Editing a minibinder against a fungal lactoylglutathione lyase

The target, lactoylglutathione lyase from Agaricomycetes: MSLNRFLLNAFQVRRAPTLQRTFHSTTLATMPRTAATESFKFNHTMIRIKDPKLSLPFYMDTLGMDLVSEQNMGDFTLYFLAFNYDGIASLPAEQKAKARFNREGILELTHNHGTESDPNFQGYANGNSEPGRGFGHIAITVNNIEEACARFESLGVPFKKRLTDGKMRHIAFILDPDGYWVEVVPQSLSL

The starting binder, 64 residues long: PKSIEDLSPEELSAVLVIFRMIVKYKVDPKHPYFKNFLKTPAGKKLIEILKADPGNKEKLKKMI

A model of the two together, with the target as the first chain:
Amino acid sequence: MSLNRFLLNAFQVRRAPTLQRTFHSTTLATMPRTAATESFKFNHTMIRIKDPKLSLPFYMDTLGMDLVSEQNMGDFTLYFLAFNYDGIASLPAEQKAKARFNREGILELTHNHGTESDPNFQGYANGNSEPGRGFGHIAITVNNIEEACARFESLGVPFKKRLTDGKMRHIAFILDPDGYWVEVVPQSLSL
Amino acid sequence: PKSIEDLSPEELSAVLVIFRMIVKYKVDPKHPYFKNFLKTPAGKKLIEILKADPGNKEKLKKMI
Repeated sequence: MSLNRFLLNAFQVRRAPTLQRTFHSTTLATMPRTAATESFKFNHTMIRIKDPKLSLPFYMDTLGMDLVSEQNMGDFTLYFLAFNYDGIASLPAEQKAKARFNREGILELTHNHGTESDPNFQGYANGNSEPGRGFGHIAITVNNIEEACARFESLGVPFKKRLTDGKMRHIAFILDPDGYWVEVVPQSLSL
Repeated sequence: PKSIEDLSPEELSAVLVIFRMIVKYKVDPKHPYFKNFLKTPAGKKLIEILKADPGNKEKLKKMI
């Protein structure tokens, strides 16, 4: 009997005679996801950007995300970006607007109008500098990290950490136009 | 390098991304964001190509 069959048999769940199952767990830690939270999704992360003329081509052309919604709110504009692995970018506008709340992995860019042209605005803090460290970074997974990093080099994308830097040789950090860190990780790590 | 044909496919791809930022998104070509790109082989070749023949700029505009 394979280990996988053994584990499946050990964790079956069964209920009363309505064909439901009772799950047995003898060695596993508690599972925090329940019926009450089963529908929850990590829908998006928001970052503030100084200039969408730089940020949009970075996330769209350099990283390959699609713009799935743009909303002008008067004093600011929201840009919702996503990788198009589920076909969201091809949906009609009304369906696209609904679909973006029914998935994970959306990046929200908030552009407060005027930040791109204000000579007194020094940029947004990113939480990776003293004083006041806080929010660190977002991350993307790539199939081939050597090829991805070589492409970023050829585009002149600034690195916070190259593959050859430091102890963690299996990941990289690049910088977006606001200096936010974007971690680049491979789909499978070889330790 | 004197023409766009002197760029490798990878170098041309990088040049076109940067050219889109400047031409379509109207980013100032002197913006500090381009500093790293100008140090790359593609960036250095772009400068030489644009110096060699002003027509190369118009060719690049047609490719984006």

The site on the target took in a helical stretch from Lys53 to Thr62, another from Arg151 to Leu155, the loop from Gly156 to Pro158, and Leu175 to Pro177. At the start, the binder's first helix lay across target Leu155, Asp61 and Pro57, while its second helix and neighboring loops reached Leu54, Pro177 and Ser154 to Gly156. Every structure here, and every gain, loss or neutral result, was estimated by computation rather than measured. Each trial made one edit to the template, the best design up to that point.

Trial 1 changed binder threonine 40 to glycine. The threonine sat in the loop before the third helix, against target Ser154. The calculation strongly favored the edit, and it entered the template. Gly40 only grazed Ser154 and Gly156, but other residues shifted. Binder Tyr33 left target Leu54, met Pro158 and hydrogen-bonded to the backbone of Leu175. Binder Tyr25 gained a hydrogen bond to Asp61, and both it and Val27 lost Lys53. A small, flexible residue in this loop probably let the binder settle into a better position.

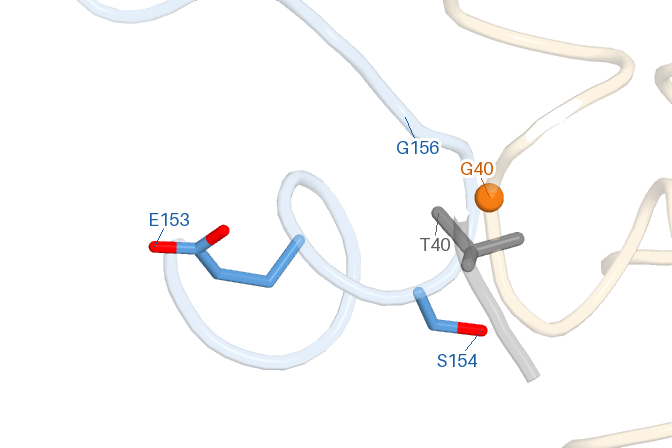
Threonine 40 to glycine beside target Glu153, Ser154 and Gly156, with the close-ups showing old side chains in gray, new ones in orange and target residues in blue. Each close-up shows one of several predicted models, with close polar atoms joined by dashes; the text goes by what most predictions agree on, which may be fewer bonds.

Trial 2 changed alanine 42 to leucine. This alanine, early in the binder's third helix, made a backbone-to-backbone hydrogen bond with target Ser154. The result was a large predicted loss. Leu42 lacked that bond and hardly reached Ser154. Binder Tyr25 lost Leu56 and its bond to Asp61, and Tyr33 slipped from Pro158 back to Leu54. New contacts from binder Ile18 and Val27 did not compensate. The larger side chain may have kept the two backbones apart.

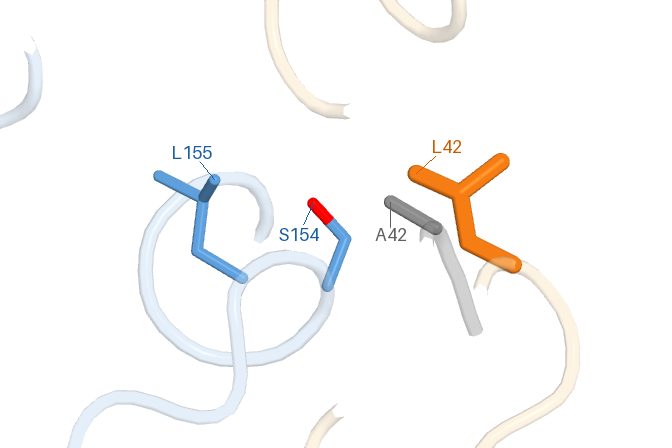
Alanine 42 to leucine, with target Ser154 and Leu155.

In trial 3, phenylalanine 37 to tyrosine altered a second-helix residue that rested on target Leu155 and Val157. Predicted affinity was higher, and Tyr37 was carried forward. The ring kept both hydrophobic contacts while its hydroxyl bonded to target Thr62. Adding a polar partner without giving up packing probably accounted for the gain, which came even though binder Tyr25 lost its hydrogen bond to Asp61.

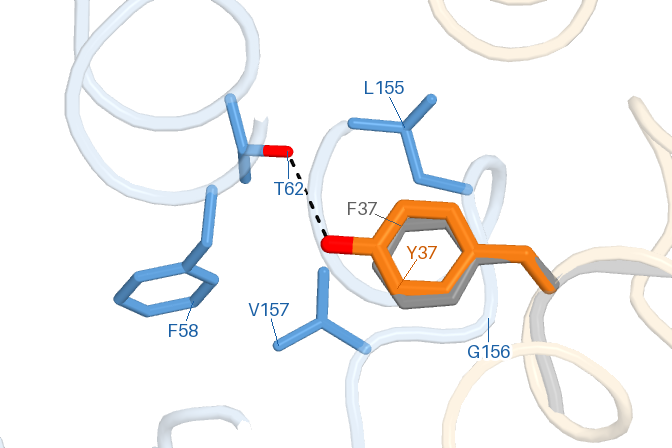
Phenylalanine 37 to tyrosine, with target Phe58, Thr62, Leu155, Gly156 and Val157.

Trial 4 changed tyrosine 33 to lysine, also in the second helix. The tyrosine lay against target Pro158, Asp176 and Pro177 and bonded to the Leu175 backbone. The calculation strongly disfavored this edit. Lys33 touched Leu54 and bonded to the Pro177 backbone instead, and binder Tyr37 lost its hold on Thr62, Leu155 and Val157. A flexible, charged chain seemed a poor substitute for a flat ring among prolines, and the ring may also have held Tyr37 in place.

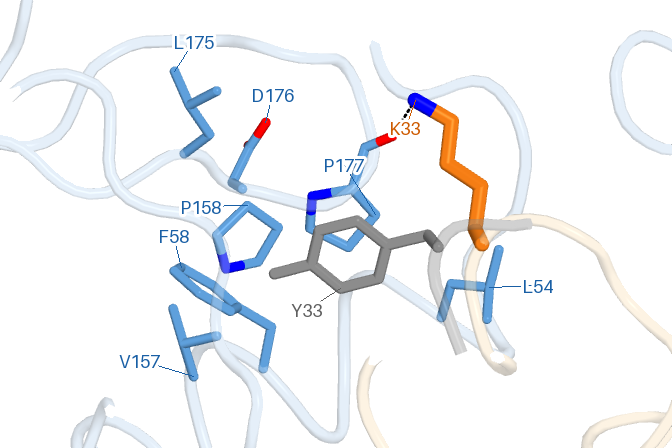
Tyrosine 33 to lysine, with target Leu54, Pro158 and Leu175 to Pro177 among the residues drawn.

Trial 5 changed proline 41 to alanine at the start of the binder's third helix, where the proline touched target Ser154. Predicted affinity was essentially unchanged, and the template kept proline. Ala41 made a backbone hydrogen bond with Ser154, plausibly through the amide hydrogen that proline lacks. That bond may simply have offset the loss of the ring's contact and rigidity.

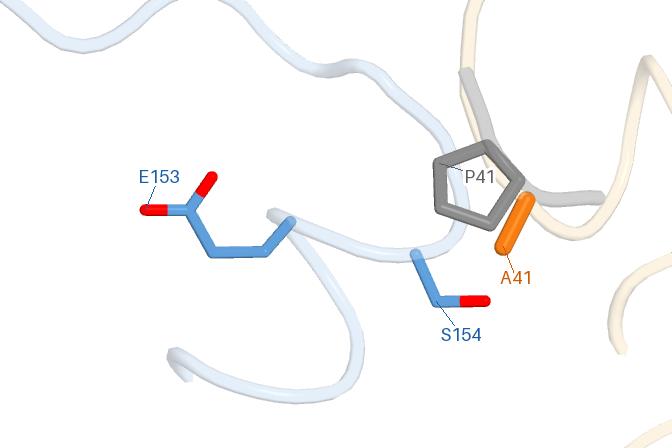
Proline 41 to alanine, with target Glu153 and Ser154.

Trial 6, valine 27 to lysine, concerned the loop after the binder's first helix, where the valine met target Leu54. Predicted affinity was much lower. Lys27 still touched Leu54, reached Lys53 and bonded to its backbone, while binder Tyr25 lost Leu56. The added contacts did not explain the loss, but placing a positive charge beside target Lys53 may have been costly.

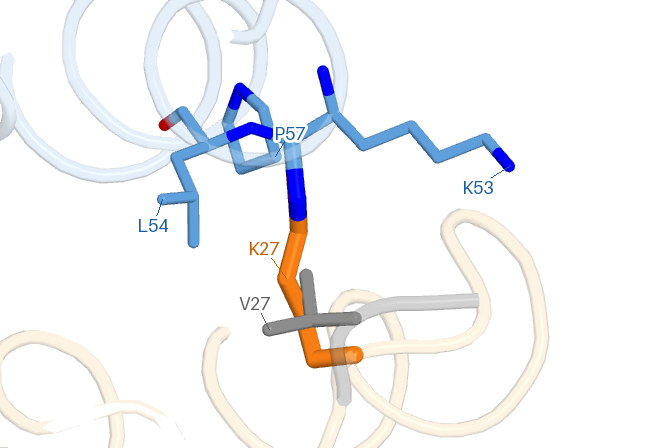
Valine 27 to lysine, with target Lys53, Leu54 and Pro57.

Trial 7 changed alanine 14 to valine in the first helix. The alanine touched target Leu155. The calculation was indifferent, and the edit was not kept. Val14 reached Arg151 as well as Leu155, binder Ser13 gained a hydrogen bond to Arg151, and Tyr25 lost Leu56. There appeared to be room for a larger side chain, but no net reward for this extra hydrophobic surface.

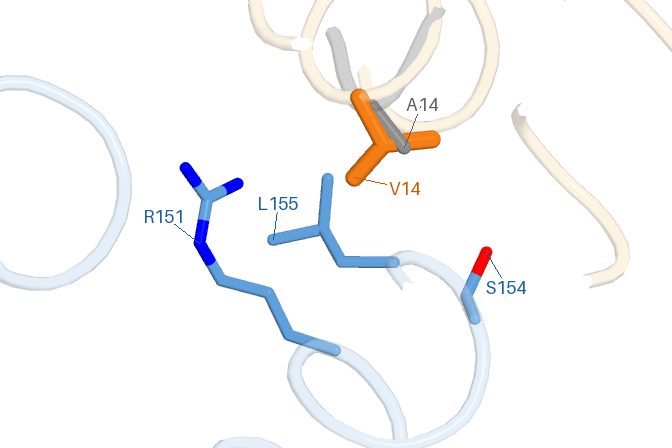
Alanine 14 to valine, with target Arg151, Ser154 and Leu155.

In trial 8 the edit was isoleucine 18 to leucine, one helical turn along, where the template's isoleucine also leaned on target Leu155. A large predicted loss followed. Leu18 only brushed Leu155, and no other contact changed. So small a difference left the size of the loss unexplained, although leucine branches farther from the backbone and may have fitted the space poorly.

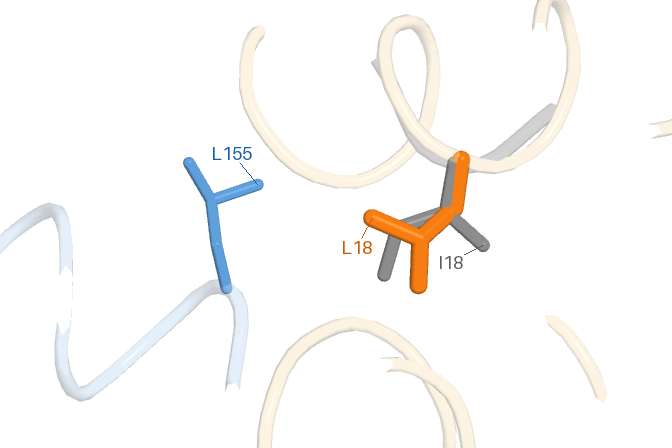
Isoleucine 18 to leucine, with target Leu155.

Trial 9 changed tyrosine 25 to glutamate. At the end of the binder's first helix, the tyrosine covered target Leu56 and Pro57. The edit was disfavored by the calculation. Glu25 kept Pro57, lost Leu56 and brought its negative charge close to target Asp61. Reduced coverage of the hydrophobic patch and repulsion between the carboxylates could both have contributed.

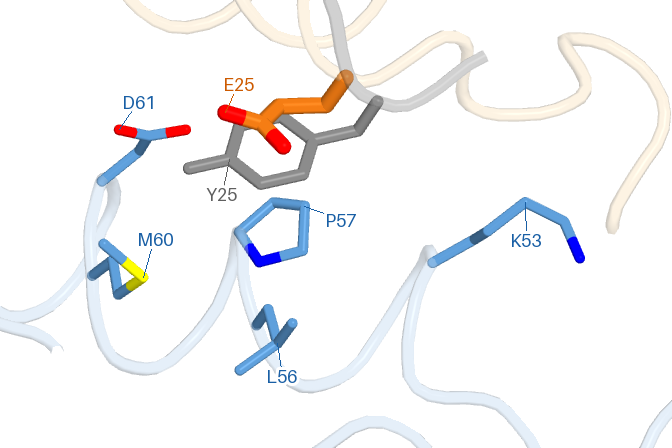
Tyrosine 25 to glutamate, with target Lys53, Leu56, Pro57, Met60 and Asp61.

Trial 10 changed alanine 42 to proline, at the residue whose backbone bonded to target Ser154. Predicted affinity fell sharply. Pro42 touched Ser154 without the hydrogen bond, and binder Ala14 lost Leu155. Proline has no amide hydrogen to donate. Since both leucine and proline lost this bond and fared badly, the close approach of the backbones probably mattered.

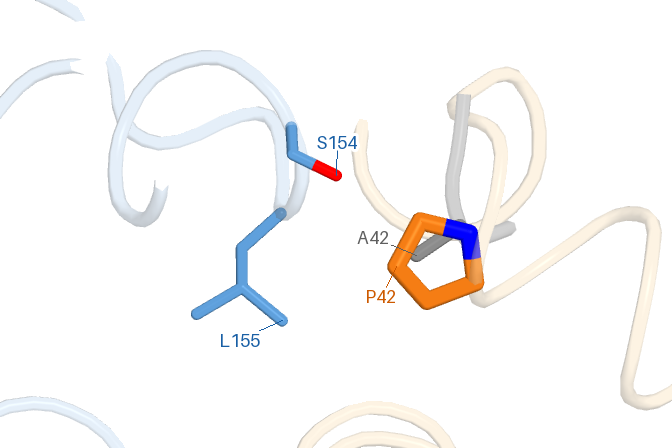
Alanine 42 to proline, with target Ser154 and Leu155.

Trial 11 took isoleucine 18 to threonine, replacing a first-helix contact with target Leu155. There was no clear predicted gain or loss, and isoleucine stayed. Thr18 scarcely met Leu155, while binder Ser13 bonded to Arg151. Leucine had weakened the same contact with a very different result, so that contact alone could not explain the position. Threonine shares isoleucine's branching at the beta carbon, which may have preserved the fit, or the Ser13 bond may have compensated.

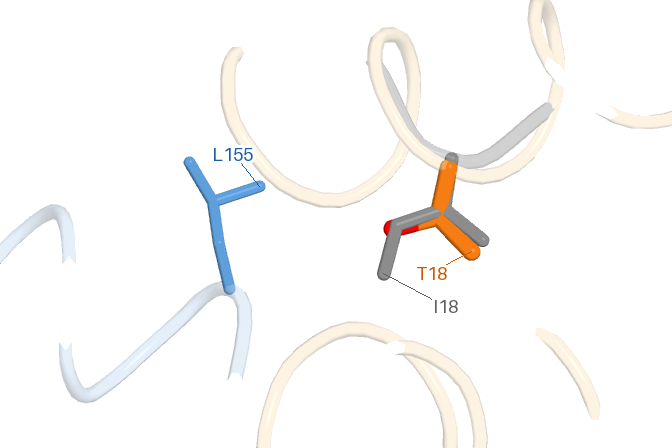
Isoleucine 18 to threonine, with target Leu155.

Trial 12 changed alanine 14 to phenylalanine, again at the small binder residue touching target Leu155. Predicted affinity stayed about level, and the template was unchanged. The ring spread over Arg151, Ser154 and Leu155. Binder Tyr25 regained its hydrogen bond to Asp61, while Val17 lost contact with that aspartate. As with valine, added bulk seemed to be tolerated without helping.

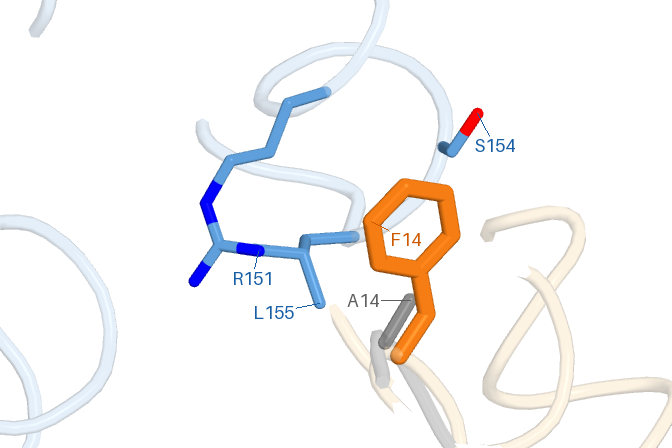
Alanine 14 to phenylalanine, with target Arg151, Ser154 and Leu155.

In trial 13, tyrosine 33 to serine replaced the ring that met target Pro158, Asp176 and Pro177 and bonded to the Leu175 backbone. The calculation gave a large loss. Ser33 made only glancing contact with Leu54 and Pro177, and binder Tyr37 again lost its bond to Thr62. A hydroxyl on a short side chain apparently could not stand in for tyrosine's reach and surface. Both replacements at 33 disturbed Tyr37, suggesting that the tyrosines worked together.

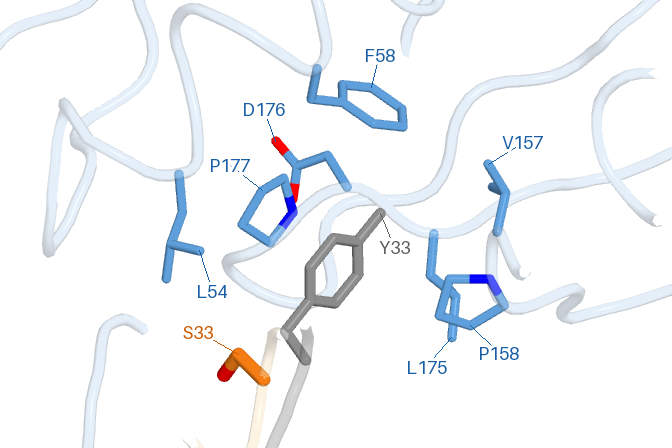
Tyrosine 33 to serine, with target Leu54, Pro158 and Leu175 to Pro177 among the residues drawn.

Trial 14 changed arginine 20 to alanine. From the first helix, the arginine formed a salt bridge with target Asp61. The predicted effect was neutral, and arginine was retained. Ala20 was nearly out of reach of Asp61, but binder Tyr25 bonded to that aspartate and Ser13 bonded to Arg151. Either these bonds made up the difference or the salt bridge was worth little, as is common for pairs exposed to water.

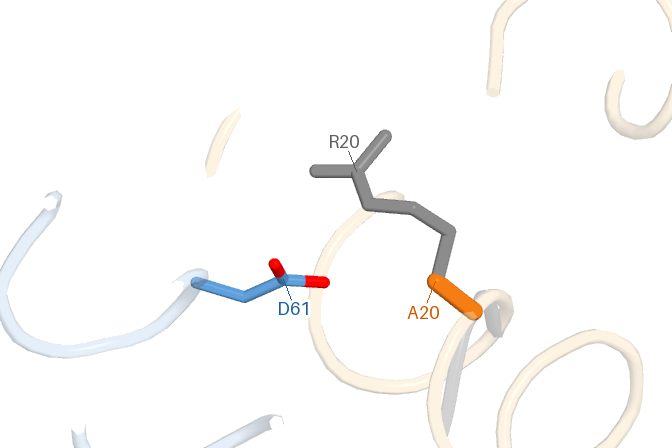
Arginine 20 to alanine, with target Asp61.

Trial 15 changed alanine 14 to glutamate, where the template still touched only target Leu155. This was favored by the calculation, and Glu14 joined the template. It lay along Arg151 and Leu155 and hydrogen-bonded to Ser154, while binder Ala42 gained contact with Leu155. Valine and phenylalanine had reached Arg151 without benefit, so the polar end was the likely difference. The arginine's positive charge may have helped, though no salt bridge was seen.

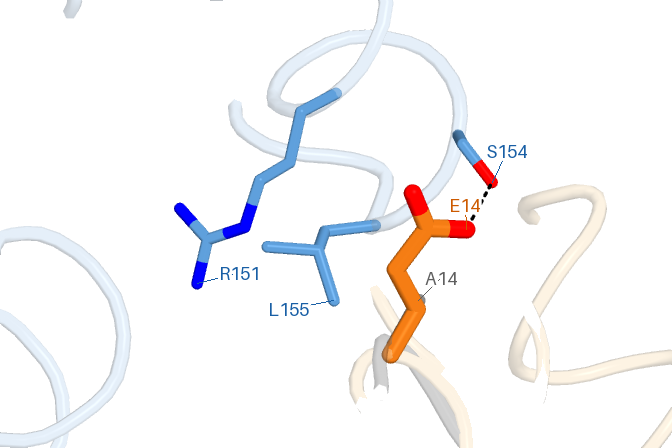
Alanine 14 to glutamate, with target Arg151, Ser154 and Leu155.

Trial 16 changed tyrosine 25 to isoleucine. In the updated template, the tyrosine spanned target Leu56, Pro57 and Asp61. Predicted affinity was lower. Ile25 kept Pro57 and touched Lys53 but gave up Leu56 and Asp61, and binder Ala42 lost Leu155. With both a charged and a hydrophobic replacement disfavored, the breadth of the ring seemed to be what suited this surface.

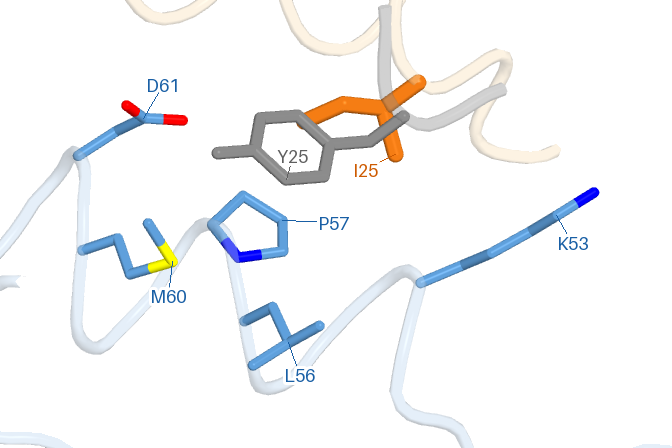
Tyrosine 25 to isoleucine, with target Lys53, Leu56, Pro57, Met60 and Asp61.

Trial 17 changed proline 41 to asparagine, where the binder's third helix began against target Ser154. The calculation showed no appreciable change, and proline remained. Asn41 formed a backbone hydrogen bond with Ser154, as alanine had. The matching results suggested that side-chain identity mattered little here.

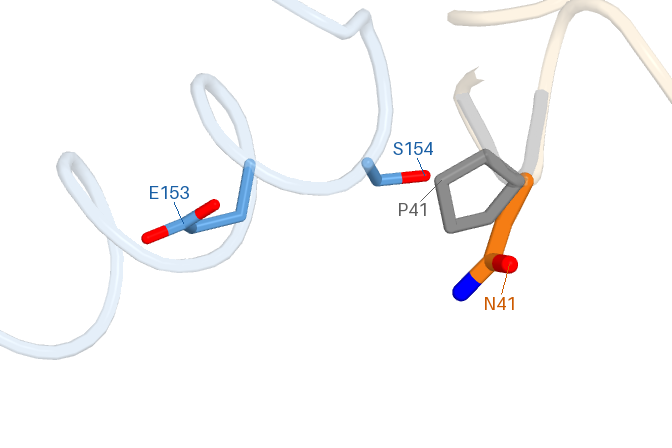
Proline 41 to asparagine, with target Glu153 and Ser154.

The best design overall came from trial 15 and combined threonine 40 to glycine, phenylalanine 37 to tyrosine and alanine 14 to glutamate. The calculation favored it strongly over the start and modelled its interface with confidence.

Its sequence: PKSIEDLSPEELSEVLVIFRMIVKYKVDPKHPYFKNYLKGPAGKKLIEILKADPGNKEKLKKMI

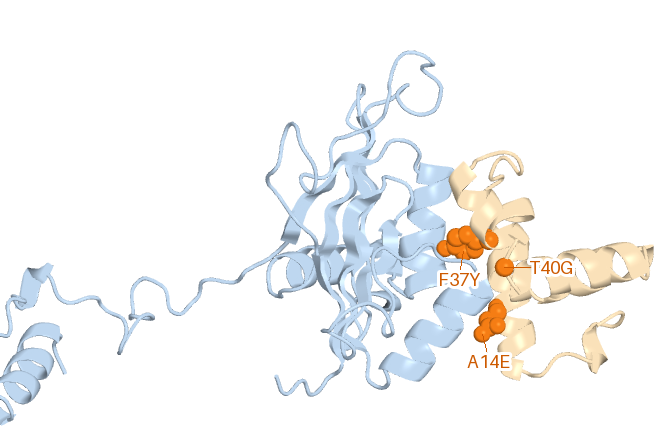
The final complex, with the target in pale blue, the binder in pale orange and side chains that differ from the start as orange spheres.

For this target, the predictions favored hydrophobic cover of Leu155 surrounded by well-placed hydrogen bonds. Binder Tyr33 was preferred against target Pro158 and Leu175 to Pro177, Tyr37 between Leu155, Val157 and Thr62, and Tyr25 across Leu56, Pro57 and Asp61. Near target Ser154 they favored glycine at 40, alanine at 42 with its backbone bond intact, and glutamate at 14, where hydrophobic bulk alone brought nothing. Position 18 accepted beta-branched isoleucine or threonine, and valine was preferred at 27 against target Leu54. Position 41 and the salt bridge from Arg20 were forgiving, while binder Val17, Met21 and His31 made contacts that went untested. The predictions argued against removing the ring at 25 or 33, leucine or proline at 42, leucine at 18, and like charges beside target Lys53 or Asp61.